Interviewer: The target is arsenate reductase (glutaredoxin) from Bacteroidota.

Target sequence: MAVKLYHNTRCSKSRDVCTILEKKKVKTEVIEYLKTPLTQKELKDLLKMLNMKASELVRKGEPLFKEKYQGKKLTEVQWIKALIENPILIERPIIVKDDKAIIGRPPEKVIEFLKK

Starting nanobody: EVQLVESGGGLVEAGGSLRLSCVASGLTSSIAVMAWFRQVPGQEREFVSHIRWDDDRTYYADSVKGRFTISRDNAKNAMYLQMNELKPDDTAVYYCAASFLYYRGSTDPSLFAFWGQGTQVTVSS

Predicted structure:
């Protein structure tokens, strides 16, 4: 079964995970989610596999978060919409294998995740 | 590593057909995607078609859609390109390519790690 990597080329942790997968010759689908946006279904499936609420996947340090969302109380549905419309807010990298997912921070977590 | 060997190129009259083959060897179990690209001298490599190795989903450039069919044979580790209704504009060197990484929504040749040496297709008018 193919592994999926939700990848941001500007993020060093995301690049490190990509390198790990390539060196271990792991068959991988790479989703550059800033260029090819996630669907609502894809994001909901990711949150389920991560066992996370949408609010927990938000990168609160992003300038966009401070500009548009700081101080606002959003529902789960509203956060999902916000992440779809503003994918830079999504924590990365995300690695999916089978029906499980992790956030690859630190990147070395991926090594143990691939063994499962 | 993966080695790729193309075959099946040649000279054909416009309206004719050719079938290209690409046989993969080496770490073929790690291939995520295989593709055909083509190149006219002095131009960049142009995407033709690719096939996802895990679910056989296919993708085609608009210029070949409906005329070309990509397929594979898992037992032989081979990929094929059936080219029908050939036009002089299809004249090019055709390259087989493969990668362990499949980038969703991209047809960029720089994303493919393994390449064959190419096979010439010439379509006369």
């Amino acid at each position: 079964m193919a592994v999926k990597l939700y990848h941001n080329t500007r993020c060093s942790k995301s690049r490190d995970v990509c390198t790990i997968l390539e060196k271990k010759k792991v068959k991988t689908e790479v989703i550059e989610y800033l260029k090819t946006p996630l669907t609502q279904k894809e994001l909901k499936d990711l949150l389920k596999m991560l066992n996370m609420k949408a609010s927990e996947l938000v990168r609160k340090g992003e300038p966009l978060f401070k500009e548009k969302y700081q101080g606002k109380k959003l529902t789960e549905v509203q956060w999902i919409k916000a992440l779809i419309e503003n994918p830079i807010l999504i924590e990365r990298p995300i690695i999916v294998k089978d029906d499980k997912a992790i956030i690859g921070r630190p990147p070395e977590k991926v090594i143990e995740f691939l063994k499962k | 590593e993966v080695q790729l060997v193309e075959s099946g190129g040649g000279l054909v009259e416009a309206g004719g057909s050719l079938r290209l083959s690409c046989v993969a060897s080496g770490l073929t179990s790690s291939i995520a995607v295989m593709a055909w690209f083509r190149q006219v001298p002095g131009q960049e490599r142009e995407f033709v078609s690719h096939i996802r190795w895990d679910d056989d989903r296919t993708y085609y450039a608009d210029s070949v859609k409906g005329r070309f069919t990509i397929s594979r044979d898992n037992a032989k580790n081979a990929m094929y390109l059936q080219m029908n209704e050939l036009k002089p504009d299809d004249t090019a060197v055709y390259y087989c390519a493969a990668s362990f990484l499949y980038y969703r929504g991209s047809t960029d040749p720089s994303l493919f790690a393994f390449w064959g040496q190419g096979t010439q297709v010439t379509v006369s008018s």

Designer: Every structure and binding outcome here is predicted by computer, not measured.

Interviewer: Numbering each chain sequentially, the first trial is Y103E, in the binder's CDR3. What happens?

Designer: Predicted affinity falls. Tyr103 rests against the target's Val30 and Glu32, while the mutant cannot be placed with confidence. Glutamate probably covers the valine poorly and repels Glu32.

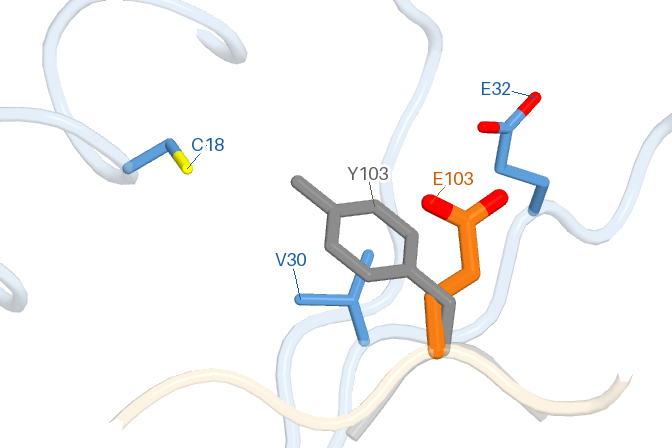
Y103E beside target Cys18, Val30 and Glu32, with the old side chain gray, the new one orange and target residues blue. Each close-up shows one of several predicted models, with close polar atoms joined by dashes; the discussion ignores those that don't recur across predictions.

Interviewer: And R104Y, next door?

Designer: It underperforms badly in silico. Although close to the target's positive Lys4, Arg104 forms salt bridges with Glu29 and Glu42, lies against Ile31 and Thr36, and bonds backbone to backbone with Val30. Tyrosine cannot supply the charge, which may be why no reliable pose emerges.

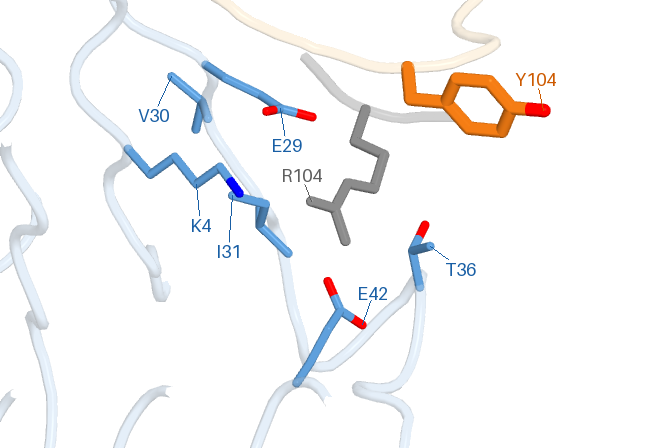
R104Y, laid onto the earlier pose, with target Lys4, Glu29, Val30, Ile31, Thr36 and Glu42.

Interviewer: What about F100N with R104D, both in CDR3?

Designer: The predicted effect is strongly negative, and the binding mode becomes uncertain. Asparagine removes the ring that meets the target's Lys25, and aspartate puts negative charge where Arg104 pairs with glutamates. Repulsion is plausible, but the blame cannot be divided.

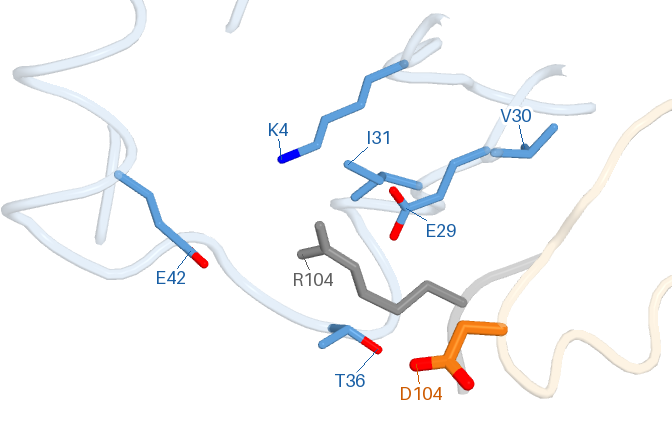
R104D with target Lys4, Glu29, Val30, Ile31, Thr36 and Glu42.

Interviewer: How does F100Y fare?

Designer: Predicted affinity rises, making this the incumbent. Tyr100 keeps phenylalanine's contact with the target's Lys25 and its backbone hydrogen bond with Thr28, adding packing and a backbone-involving hydrogen bond at Glu22. Binder Leu101 and Ala113 also reach target Cys18 and Glu22, respectively. These gains seem to outweigh binder Leu27 and Ser30 leaving Lys25, and binder Tyr102 leaving Glu29.

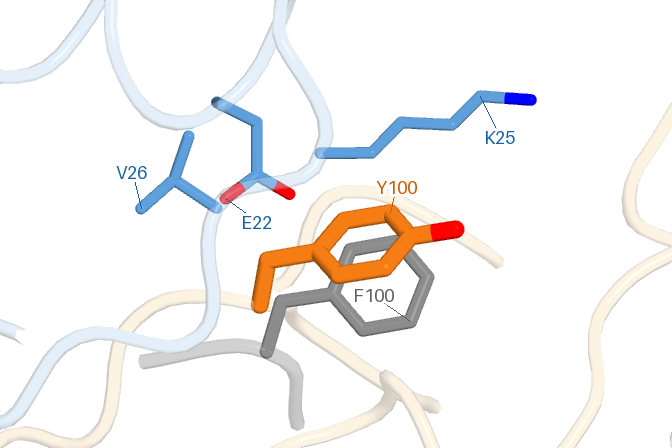
F100Y with target Glu22, Lys25 and Val26.

Interviewer: What does D54F do in CDR2?

Designer: It is predicted to boost binding and is carried forward. Asp54's salt bridge with the target's Lys27 gives way to a ring lying against Ala2 and Glu29. Covering that surface may be worth more than an ion pair competing with water. Elsewhere, binder Leu27 and Ser30 return to Lys25 and Arg104 makes its backbone bond with Val30, while the new Leu101 and Ala113 contacts lapse.

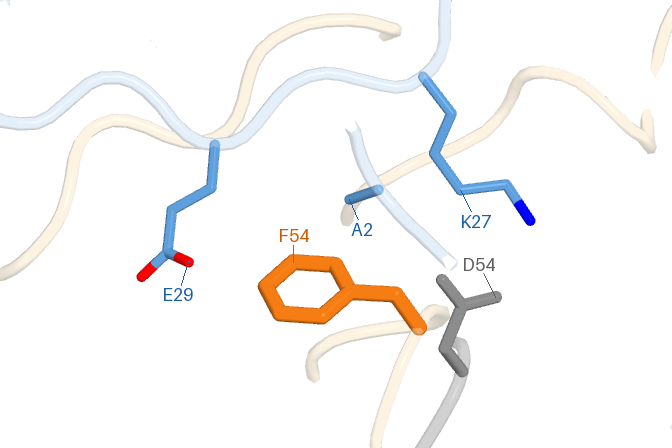
D54F, the old binder laid onto the new pose, with target Ala2, Lys27 and Glu29.

Interviewer: And W53L together with F54S, in the same loop?

Designer: The pair underperforms the incumbent in silico. Neither tryptophan nor leucine at 53 holds a lasting contact. Ser54 loses the ring's packing against the target's Ala2 and Glu29, and binder Leu101 leaves Thr28. The missing ring is a suspect, though this trial cannot separate the mutations.

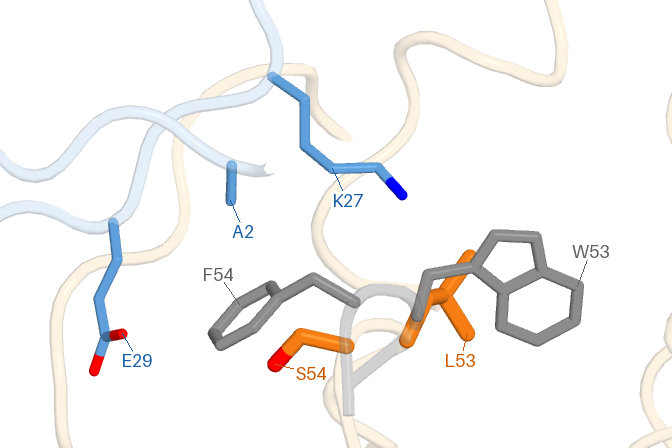
W53L and F54S with target Ala2, Lys27 and Glu29.

Interviewer: What comes of A113K, late in CDR3?

Designer: Predicted affinity is essentially unchanged, so the incumbent stays. Ala113 has no persistent contact, and lysine only grazes the target's Glu22. The charges are complementary, but apparently too loosely paired to matter.

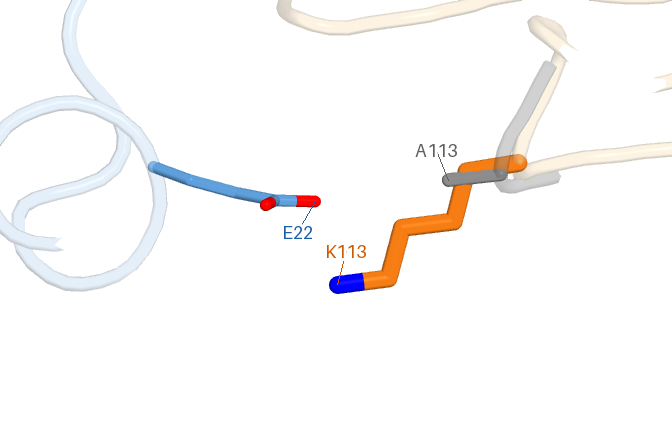
A113K with target Glu22.

Interviewer: And F54A?

Designer: That is computed to be highly unfavorable. The mutant has no dependable pose, and a methyl group presumably cannot replace the ring spanning the target's Ala2 and Glu29.

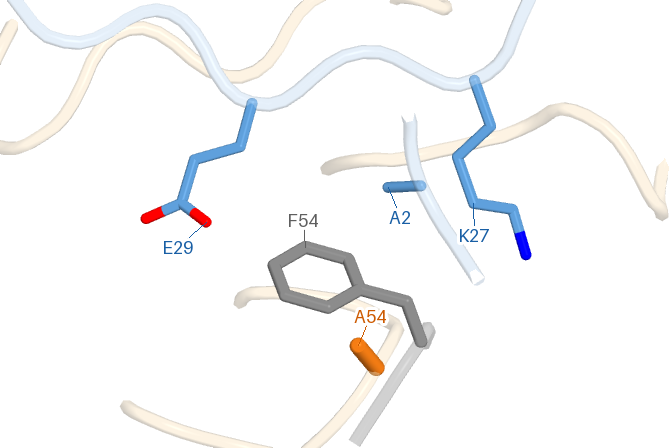
F54A with target Ala2, Lys27 and Glu29.

Interviewer: What about F54S alone?

Designer: Predicted affinity falls sharply. Serine makes no lasting contact in place of the ring, and binder Arg104 loses its salt bridge with the target's Glu42. Phe54 may therefore help seat the wider interface. The contacts do not explain why the drop is milder alongside W53L.

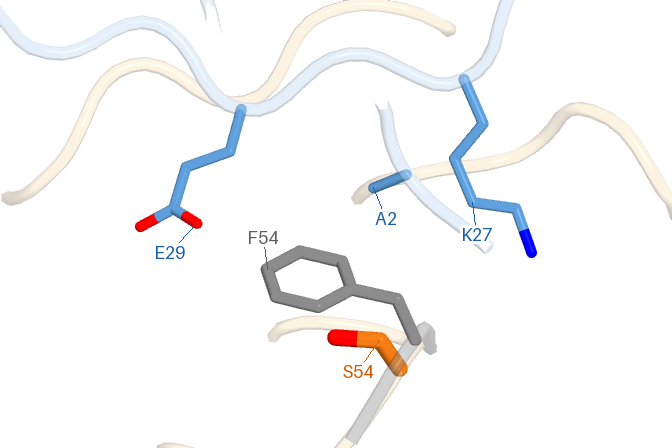
F54S with target Ala2, Lys27 and Glu29.

Interviewer: How does I31Y do in CDR1?

Designer: It is predicted to diminish binding. Isoleucine and tyrosine both merely brush the target's Lys27, while binder Leu27 loses contact with Lys25. The larger side chain may disturb the loop without gaining anything.

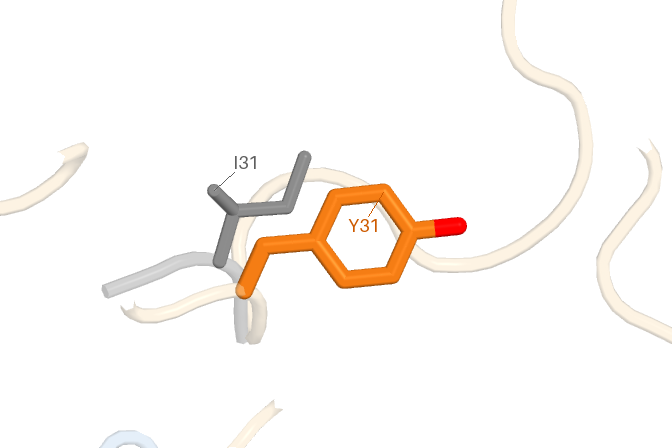
I31Y, with no target residue close enough to be drawn.

Interviewer: Next come W53G in CDR2 and L101F in CDR3. What is the result?

Designer: Together they outperform the incumbent in silico and replace it. Phe101 keeps leucine's contacts with the target's Glu22, Thr28 and Val30 and extends to Cys18 and Leu21, plausibly filling a hydrophobic patch between helix and strand. Gly53 hydrogen-bonds through its backbone to Lys27, where tryptophan had no stable contact, and binder Phe54 gains Lys27 and Thr28. Glycine may let CDR2 settle closer, but neither mutation can claim the credit alone.

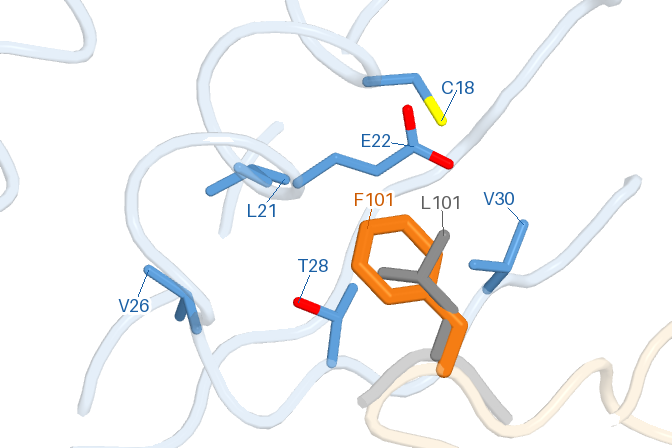
L101F with target Cys18, Leu21, Glu22, Val26, Thr28 and Val30.

Interviewer: And F54Y?

Designer: The predicted effect is neutral, and Phe54 stays. Tyrosine still covers the target's Ala2, Lys27 and Glu29, adding a hydrogen bond to Glu29 but losing Thr28. The backbone bond to Lys27 passes from binder Gly53 to binder Ser29. The exchanges seem to cancel, suggesting that the ring is what counts.

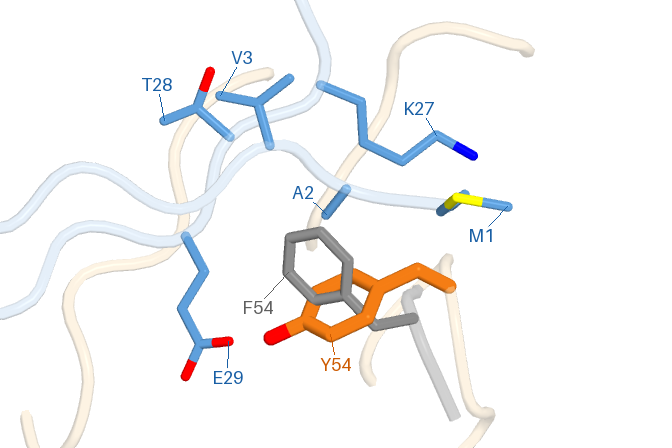
F54Y with target Met1, Ala2, Val3, Lys27, Thr28 and Glu29.

Interviewer: What happens with G53P?

Designer: It is computed to be unfavorable. The backbone hydrogen bond to the target's Lys27 disappears, as does binder Phe54's contact with Thr28. Proline lacks an amide hydrogen and restricts the backbone, and either could spoil the loop's fit.

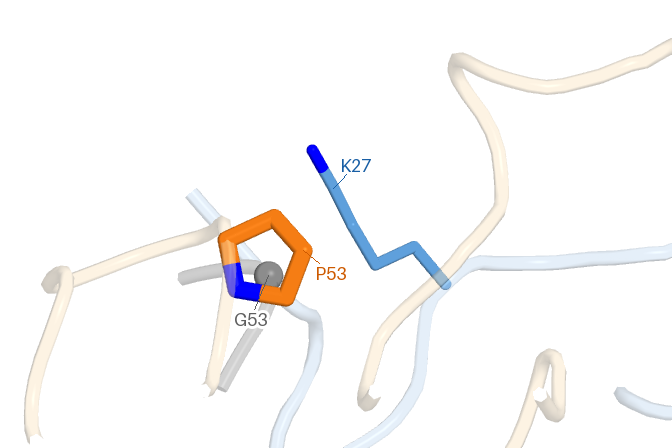
G53P with target Lys27.

Interviewer: And R52L, also in CDR2?

Designer: Predicted affinity rises, and this becomes the incumbent. Arg52's salt bridge with the target's Glu29 is lost, and leucine makes no lasting contact, so the contacts do not explain the gain. The bridge may simply be dispensable, since binder Arg104 also pairs with Glu29.

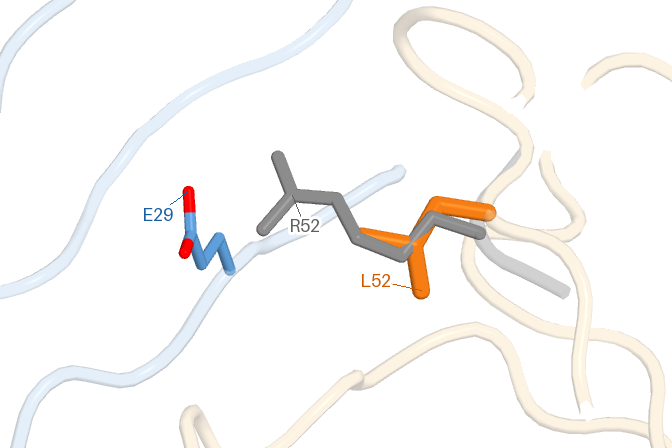
R52L with target Glu29.

Interviewer: What about Y100H with F101Y in CDR3?

Designer: They are predicted to diminish binding greatly. His100 keeps the backbone bond with the target's Thr28 but loses Lys25. Tyr101 hydrogen-bonds to the backbone of Leu21 and Glu22 and still touches Glu22 and Thr28, yet gives up packing against Cys18, Leu21 and Val30. Polar bonds seem a poor trade for that hydrophobic contact, though either mutation could be responsible.

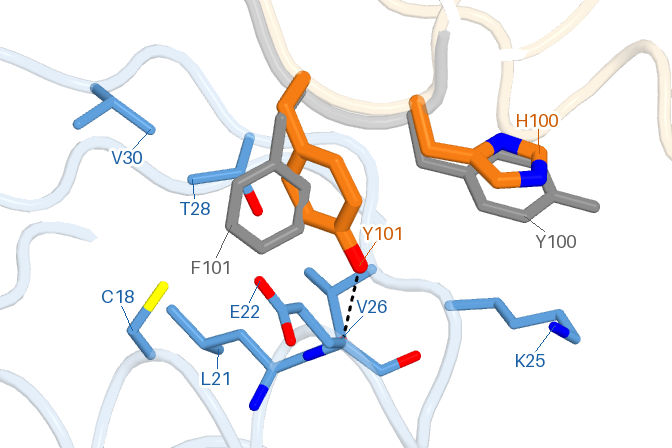
Y100H and F101Y with target Cys18, Leu21, Glu22, Lys25, Val26, Thr28 and Val30.

Interviewer: Which design is best overall?

Designer: The one carrying R52L, W53G, D54F, F100Y and L101F. It far outperforms the starting nanobody in silico, and its interface is predicted with confidence.

Final sequence: EVQLVESGGGLVEAGGSLRLSCVASGLTSSIAVMAWFRQVPGQEREFVSHILGFDDRTYYADSVKGRFTISRDNAKNAMYLQMNELKPDDTAVYYCAASYFYYRGSTDPSLFAFWGQGTQVTVSS

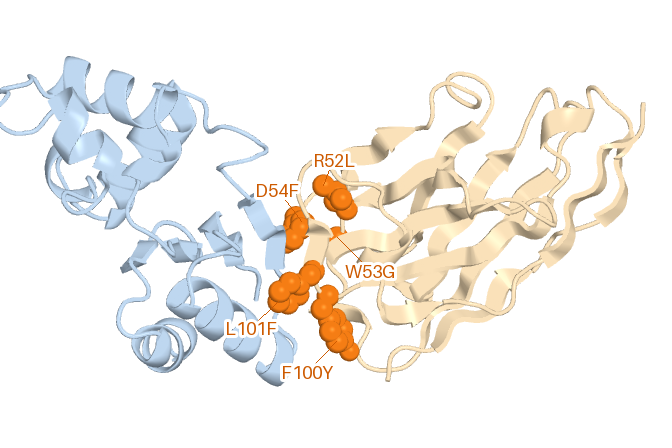
The final complex, target pale blue and binder pale orange, with side chains that differ from the start as orange spheres.

Interviewer: So what does this target want from a binder?

Designer: The predictions favor a CDR3 that pairs with the target's strand, using the backbone of binder residues 100, 102 and 104 to bond with Thr28 and Val30. Along that loop they favor tyrosine at 100 against the target's Lys25, phenylalanine at 101 over Cys18, Leu21 and Val30, tyrosine at 103 against Val30, and arginine at 104 for Glu29 and Glu42.

In CDR2 they favor phenylalanine or tyrosine at 54, covering the target's Ala2, Lys27 and Glu29, with glycine at 53 and leucine over arginine at 52. Binder Glu1, Leu27 and Ser30 complete the modelled interface around the target's Lys25.

They disfavor small side chains at binder position 54, proline at 53, tyrosine at 31, glutamate at 103, replacing Arg104, and making 100 and 101 more polar together. Salt bridges need judging individually: those of Arg104 appear important, while predicted binding improves when those at 52 and 54 are given up.